Antibody substitutions against a fungal DRBM domain-containing protein

The target was a DRBM domain-containing protein from Agaricomycetes, represented by this sequence: MSSVDQWRMELNNYLQRSQQTGILSWEVTSSGPPHARIWTAVAYIRGVEYGHASASTSAGAKEEAARQTLSALRAERAGY

The starting binder was an antibody Fv: VH: QITLKESGPTLVKPTQTLTLTCTFSGFVFSTPGIQMSWIRQPPGKALEWLASINVRDKKRYNPSLKSRLTVTKDTSKNQVVLTMTNMDPVDTATYYCARQKSFMIEYWGQGTLVTVSS VL: DIQMTQSPSSLSTSVGDRVTITCRASQDILKNVAWYQQKPGKAPKLLIFDADRLYSGVASRFSGSGSGTDFTFTISSLQPEDVATYFCQQDENWPYTFGQGTKLEIK

Modelled complex:
Amino acid sequence: MSSVDQWRMELNNYLQRSQQTGILSWEVTSSGPPHARIWTAVAYIRGVEYGHASASTSAGAKEEAARQTLSALRAERAGY
Amino acid sequence: QITLKESGPTLVKPTQTLTLTCTFSGFVFSTPGIQMSWIRQPPGKALEWLASINVRDKKRYNPSLKSRLTVTKDTSKNQVVLTMTNMDPVDTATYYCARQKSFMIEYWGQGTLVTVSS
Amino acid sequence: DIQMTQSPSSLSTSVGDRVTITCRASQDILKNVAWYQQKPGKAPKLLIFDADRLYSGVASRFSGSGSGTDFTFTISSLQPEDVATYFCQQDENWPYTFGQGTKLEIK
């Protein structure tokens, strides 16, 4: 089991089970000098921000943003 | 307890700029799925979405009104501000501030009636 | 913009009756519909989201159904406190748009 993309895989699986894989989109940016770059990833569900994170790699930023997104989607399903 | 309250002028003249402030309390605006929105309702007519803003300053405007609208926030004051230029009598409406979580408009202010008249 | 066409525009019926209001979207919006109740002089109140899910704290006599372009809102047994205007709203595409409303009265 790979932990490198665990949350992105789980988020995609969640969306596939509800037949909604096409509603997830990403905004990924970076800043800072080349040797100390900070990557920021924002996950959107139908244009609404669900997750946002920064990390030293784009993959790491996307992983944390995916975890936040999945947590929020699950909370919506459970709380309503 | 979550509260939202609209404040600003209730009467403006044609061509003037309307500025409305929404002051909110009882929640932390930093959560990514939260958006503050402005929605209006002309008397006896359907609601019309105007603008939204989130904690990351991502803004959306109704395209039919985009040239006239500006939304800003001041998180230190728990405020969101709507500016609408070149007001016309057809813009007479009740203006609501609302808190949206994901796609649900869960909390609304009481609304403020703005009349545009000579 | 996605147009939401709601019918009927008004309805007068008796306490205990079943009420049905319909809403048609100008394009496929899946289940991305919400229903709101608005009493005179008050802000709207969310009742139904995702076409058929009841919002927390909302009475079970309210329900919704449909997908695609045709949506139905139902009050299973009308109560006196249900006198209000009811709106559908799509949240598929920005700008989100509302139906014109159905004014519900009791005979």

The site combined target strand residues, including Y44, I45, V48, E49, Y50 and H52, with a loop at R46 and G47, a helix bearing E76, and the terminal Y80. At the start, heavy-chain CDR-H2 lay against the strands, CDR-H3 reached from V48 across to Y80, and the light chain met R46 and Y80. Numbering is sequential along each chain and follows no antibody scheme.

All structures and binding effects here were computed, not measured. Each step made one substitution in the incumbent, the best design so far, and was judged against it.

Step 1. Heavy-chain F103V, in CDR-H3, was predicted to destabilize the complex. The phenylalanine had rested against target I45, R46 and V48, whereas the valine variant could not be placed reliably. A short, branched side chain may have been unable to span that patch, but there were no dependable new contacts to confirm this.

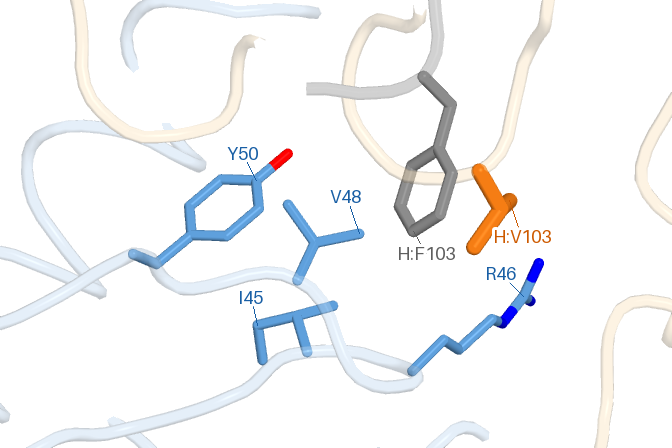
Heavy-chain F103V beside target I45, R46, V48 and Y50, with the old side chain gray, the new one orange and target residues blue. These views use one predicted model apiece and draw its polar contacts as dashes; the discussion ignores those that don't recur across predictions.

Step 2. Light-chain N32F, in CDR-L1, left predicted affinity about the same and was not kept. The asparagine had hydrogen-bonded to target R46. Phenylalanine still touched R46 and reached target Q20 and I23, but gave up the bond, while light-chain R53 lost contact with target Y80. The gains and losses may have cancelled.

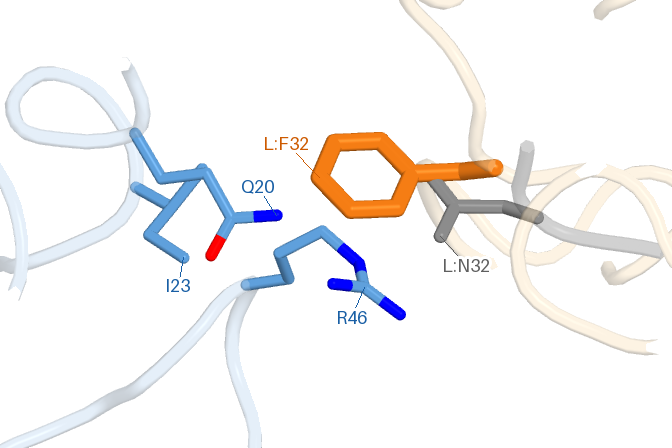
Light-chain N32F with target Q20, I23 and R46.

Step 3. For heavy-chain M104L, in CDR-H3, the predicted effect was neutral, and methionine stayed. Both side chains lay against target Y80, suggesting that either hydrophobic residue could serve. Light-chain R53 and Y55 lost contact with Y80, and light-chain N32 fitted less closely against target R46, at no evident net cost.

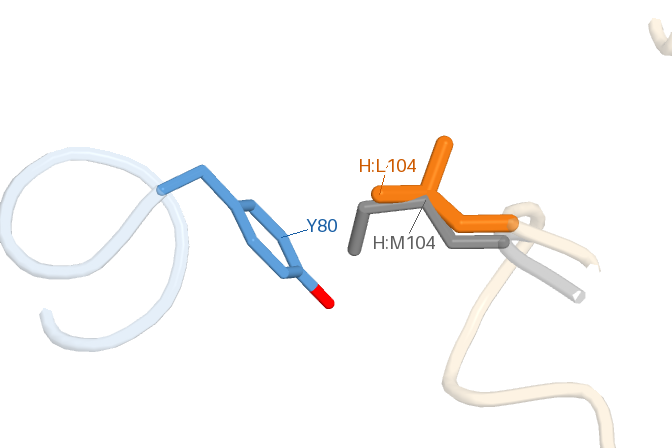
Heavy-chain M104L next to target Y80.

Step 4. Light-chain D91Q, in CDR-L3, was expected to hurt. Aspartate had held target R46 through both a salt bridge and a backbone hydrogen bond, and neutral glutamine retained only the latter. Light-chain Y96 gained contacts with target R46 and V48, but heavy-chain M104 and light-chain F49 came away from target Y80. The missing charge pair was the likeliest cause.

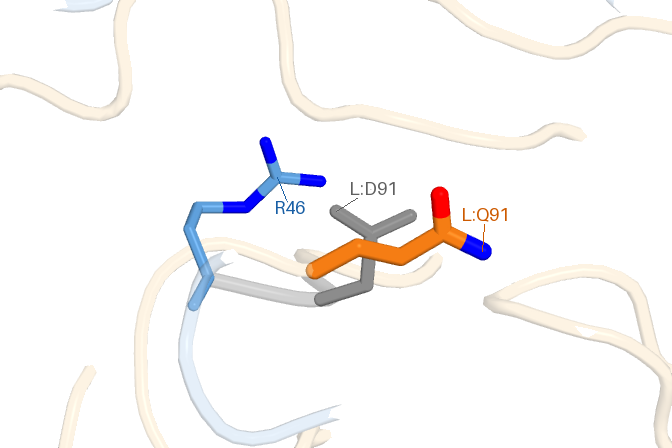
Light-chain D91Q and target R46.

Step 5. With heavy-chain F103L, predicted affinity was essentially unchanged, so phenylalanine remained. Leucine stayed against target R46 and V48, though not I45. Light-chain D91 lost its backbone hydrogen bond to R46, while light-chain Y96 formed one to that arginine's backbone. Set beside valine, this suggested that hydrophobic reach mattered more here than an aromatic ring.

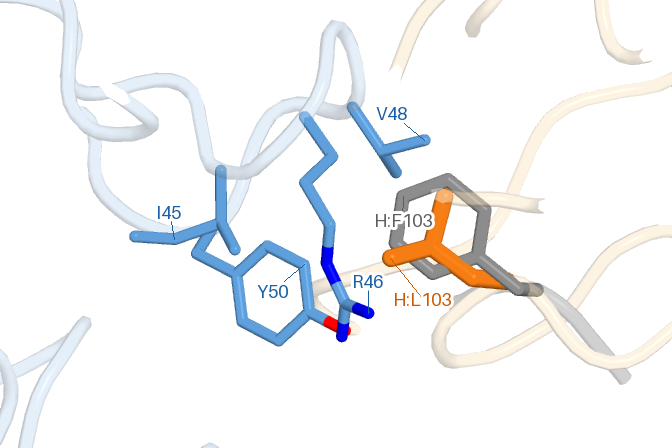
Heavy-chain F103L among target I45, R46, V48 and Y50.

Step 6. The predicted effect of light-chain D91R was negative. It replaced the acidic partner of target R46 with another positive charge, so repulsion was a plausible explanation. That remained an inference from chemistry, because the variant's modelled position was too uncertain to interpret. The starting design was still the incumbent.

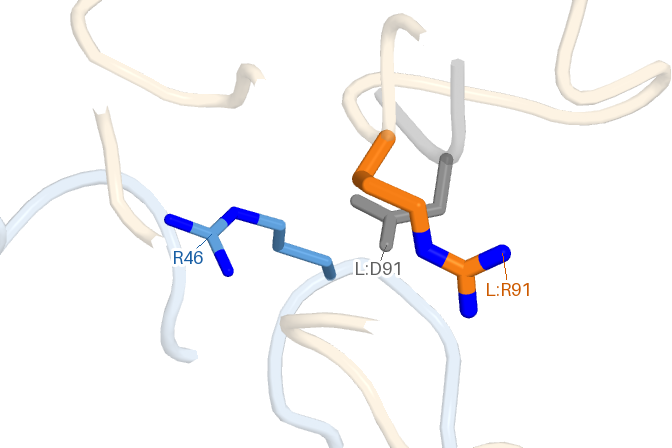
Light-chain D91R with target R46.

Step 7. Light-chain W94Y, in CDR-L3, was predicted to stabilize the complex, and this variant became the incumbent. Tryptophan had made no consistent contact with the target, but tyrosine settled against target G47, as did heavy-chain R60. Glycine leaves its backbone accessible, and the smaller ring perhaps fitted that surface better. Elsewhere, light-chain R53 gained a hydrogen bond to the backbone of target E76, and light-chain Y55 left target Y80.

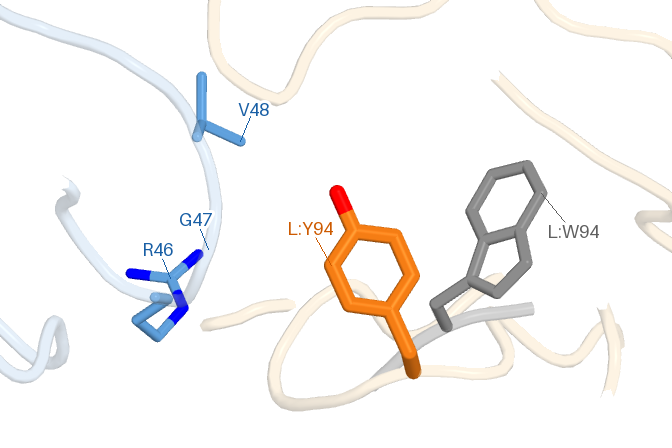
Light-chain W94Y beside target R46, G47 and V48.

Step 8. Heavy-chain K101Y, in CDR-H3, gave higher predicted affinity and was carried forward alongside light-chain Y94. Lysine had lacked a regular partner, whereas tyrosine leaned on target E76. Heavy-chain P32 also gained contact with target Y50 and A72, and heavy-chain Q35 with target V48. The broad ring may have improved the fit enough to outweigh some lost polar links, including a salt bridge from heavy-chain K58 to target E27.

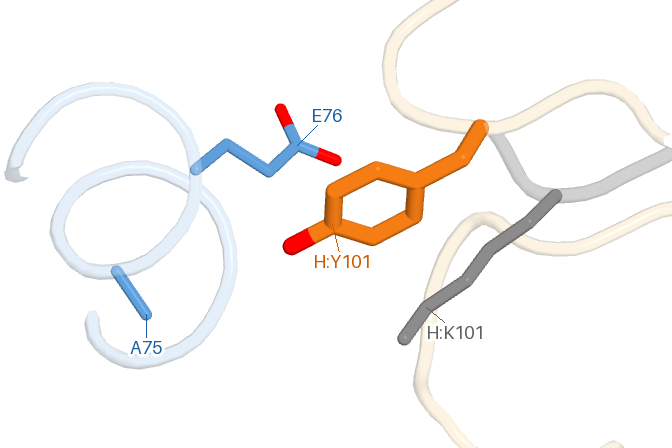
Heavy-chain K101Y near target A75 and E76.

Step 9. Heavy-chain R60S, in CDR-H2, was expected to hurt badly. In the incumbent, arginine lay against target G47 and hydrogen-bonded to its backbone. Serine maintained neither interaction. Although it can also donate a hydrogen bond, it was probably much too short to reach the loop, and arginine was retained.

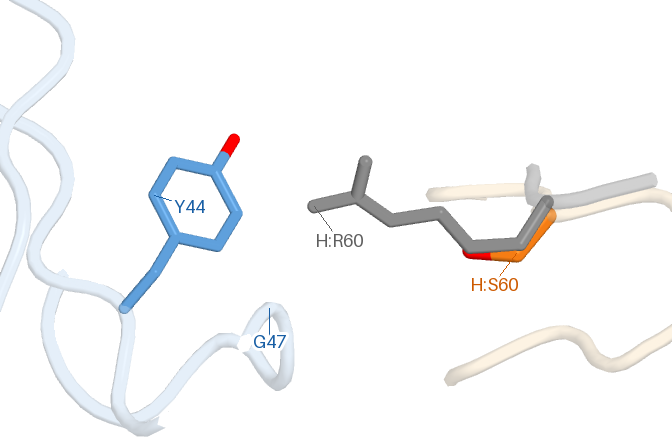
Heavy-chain R60S with target Y44 and G47.

Step 10. For heavy-chain S102Y, in CDR-H3, the predicted effect was positive, and the substitution joined the incumbent. Serine had hydrogen-bonded to target E76 and R77, while tyrosine lay against target Y50 instead. The salt bridge from heavy-chain K58 to target E27 returned, as did the bond from light-chain R53 to the target E76 backbone, although heavy-chain P32 and G33 lost contacts. The benefit may have come from both the meeting of aromatic rings and the accompanying shift in fit.

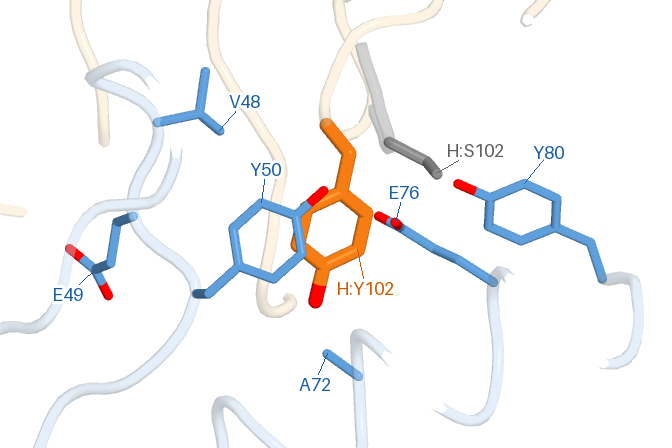
Heavy-chain S102Y, with the old binder overlaid on the new pose, near target V48, Y50, E76 and Y80.

Step 11. Light-chain N32W lowered predicted affinity. Tryptophan touched target Q20 and R46 but lacked asparagine's hydrogen bond to R46. The salt bridge between heavy-chain K58 and target E27 also disappeared, while light-chain R53 gained a bond to the target R77 backbone. Phenylalanine had given up the same R46 bond without a net penalty in an earlier design, so tryptophan's greater bulk or the changed surroundings may have mattered.

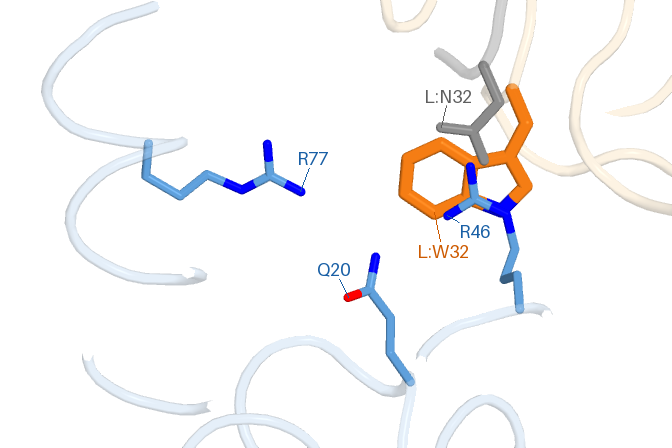
Light-chain N32W beside target Q20, R46 and R77.

Step 12. Heavy-chain Y102V was predicted to destabilize the complex severely. Valine still touched target Y50 and added V48, so the local contacts alone did not explain the drop. Farther away, heavy-chain R56 rearranged, and heavy-chain K58 lost its hold on target E27 and Y44. A small, branched residue perhaps could not support the arrangement that the ring had allowed.

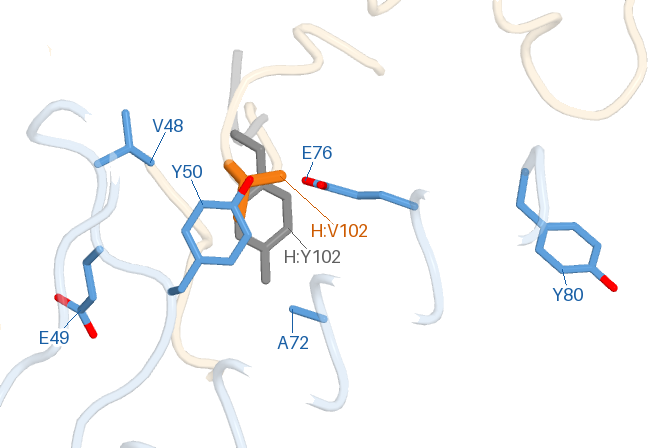
Heavy-chain Y102V among target V48, Y50, E76 and Y80.

Step 13. Predicted affinity was lower with light-chain D91E. Glutamate preserved the negative charge and the backbone hydrogen bond to target R46, yet the salt bridge was lost. Its extra methylene probably put the carboxylate out of position. Together with glutamine and arginine, it suggested that this position needed both an acidic group and the shorter reach of aspartate.

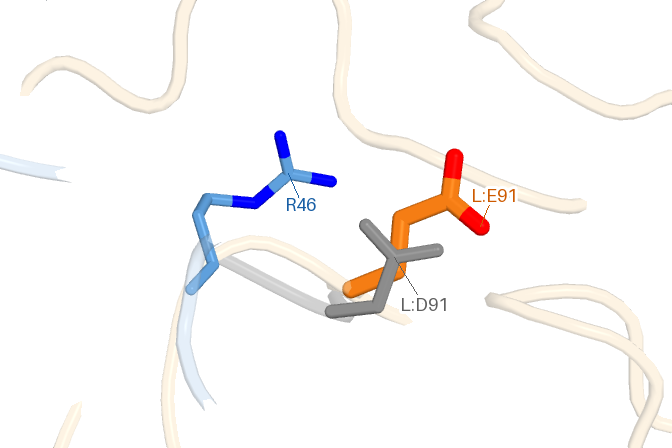
Light-chain D91E next to target R46.

Step 14. Light-chain Y94N had a strongly negative predicted effect. Tyrosine had covered target G47, but asparagine found no lasting partner, and a new bond from light-chain R53 to the target R77 backbone did not compensate. Since tryptophan had also failed to settle there, the loop seemed to suit a side chain of tyrosine's size and shape.

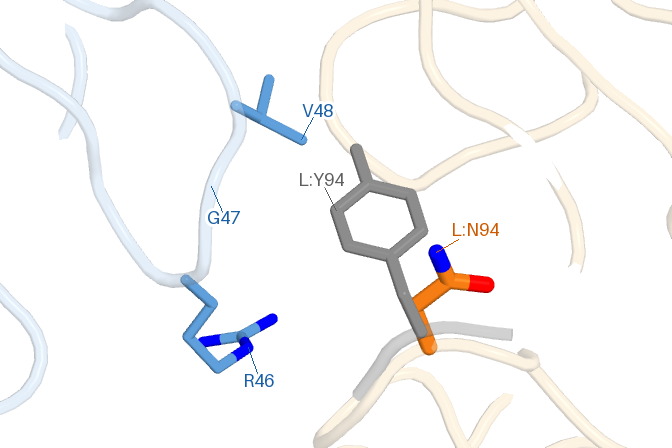
Light-chain Y94N with target R46, G47 and V48.

Step 15. Light-chain R53Y, in CDR-L2, was expected to hurt. Arginine's hydrogen bond to the target E76 backbone gave way to a tyrosine that touched and hydrogen-bonded to target R77. Light-chain D50 also gained a salt bridge to R77, and light-chain Y55 returned to target Y80. These gains left the outcome hard to explain, though arginine's backbone bond or its charge near the helix end may have been worth more.

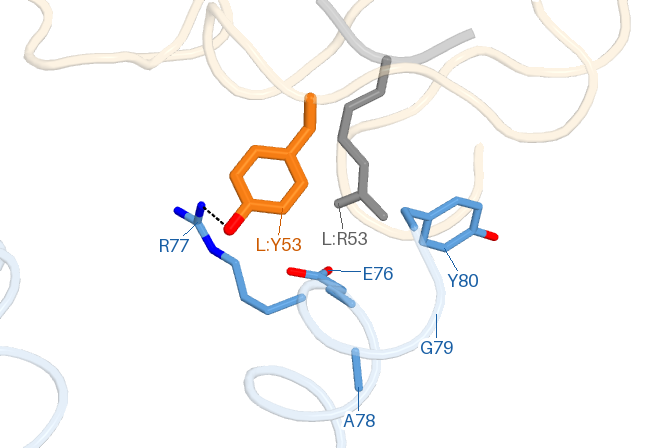
Light-chain R53Y alongside target E76 through Y80.

Step 16. Light-chain F49W, in the framework, was expected to make little difference, and the incumbent stood. Both rings rested against target Y80, so the larger one apparently added little. A new hydrogen bond from light-chain Y94 to the target G47 backbone brought no clear predicted advantage.

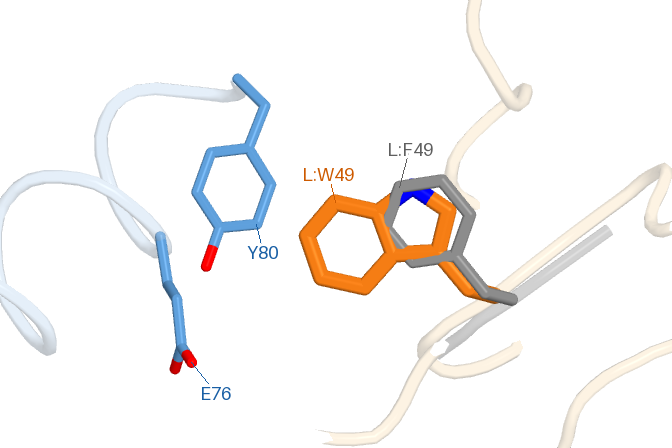
Light-chain F49W near target E76 and Y80.

The best design overall was the one formed in step 10. It carried light-chain W94Y and heavy-chain K101Y/S102Y, and its predicted affinity was far higher than that of the start. Its sequence was: VH: QITLKESGPTLVKPTQTLTLTCTFSGFVFSTPGIQMSWIRQPPGKALEWLASINVRDKKRYNPSLKSRLTVTKDTSKNQVVLTMTNMDPVDTATYYCARQYYFMIEYWGQGTLVTVSS VL: DIQMTQSPSSLSTSVGDRVTITCRASQDILKNVAWYQQKPGKAPKLLIFDADRLYSGVASRFSGSGSGTDFTFTISSLQPEDVATYFCQQDENYPYTFGQGTKLEIK

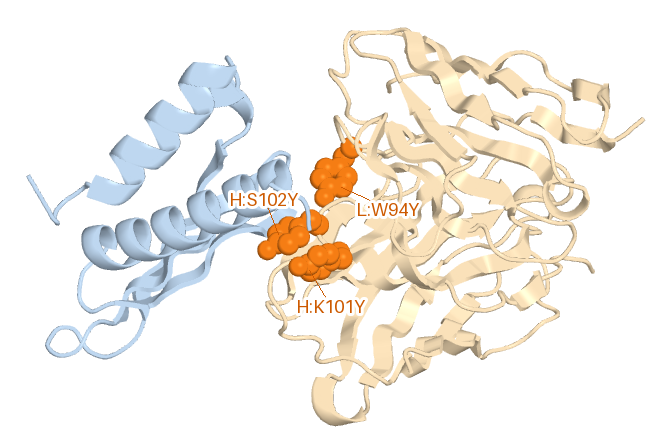
The whole final complex, with the target pale blue, the binder pale orange and side chains that differ from the start as orange spheres.

What did this target want from a binder? In the confidently modelled final interface, both chains gripped the target loop at R46 and G47. Against R46, the predictions favored a short acidic side chain at light-chain D91, supported by a hydrogen bond from light-chain N32. Against G47, they favored the single ring of light-chain Y94 and the long hydrogen-bond donor of heavy-chain R60.

Across the neighboring surface, the predictions favored sizeable aromatic or hydrophobic residues in CDR-H3. Heavy-chain Y102 met target Y50, and heavy-chain Y101, first seen against target E76, ended up against target Y80. Heavy-chain position 103 accepted phenylalanine or leucine over target R46 and V48. Around Y80 there was similar latitude, with methionine or leucine at heavy-chain 104 and phenylalanine or tryptophan at light-chain 49. Arginine was preferred to tyrosine at light-chain 53, by the target E76 backbone. Heavy-chain N54, R56 and K58 supplied polar partners for target E49 and E27, although they were never varied.

The predictions argued most strongly against shrinking heavy-chain R60, heavy-chain Y102 or light-chain Y94. They also disfavored valine at heavy-chain 103, tryptophan at light-chain 32, and changes to the charge or length of light-chain D91. Added bulk or extra contacts alone did not ensure higher predicted affinity, and the favored rings were those introduced where a side chain had been idle or where they could meet a target aromatic ring.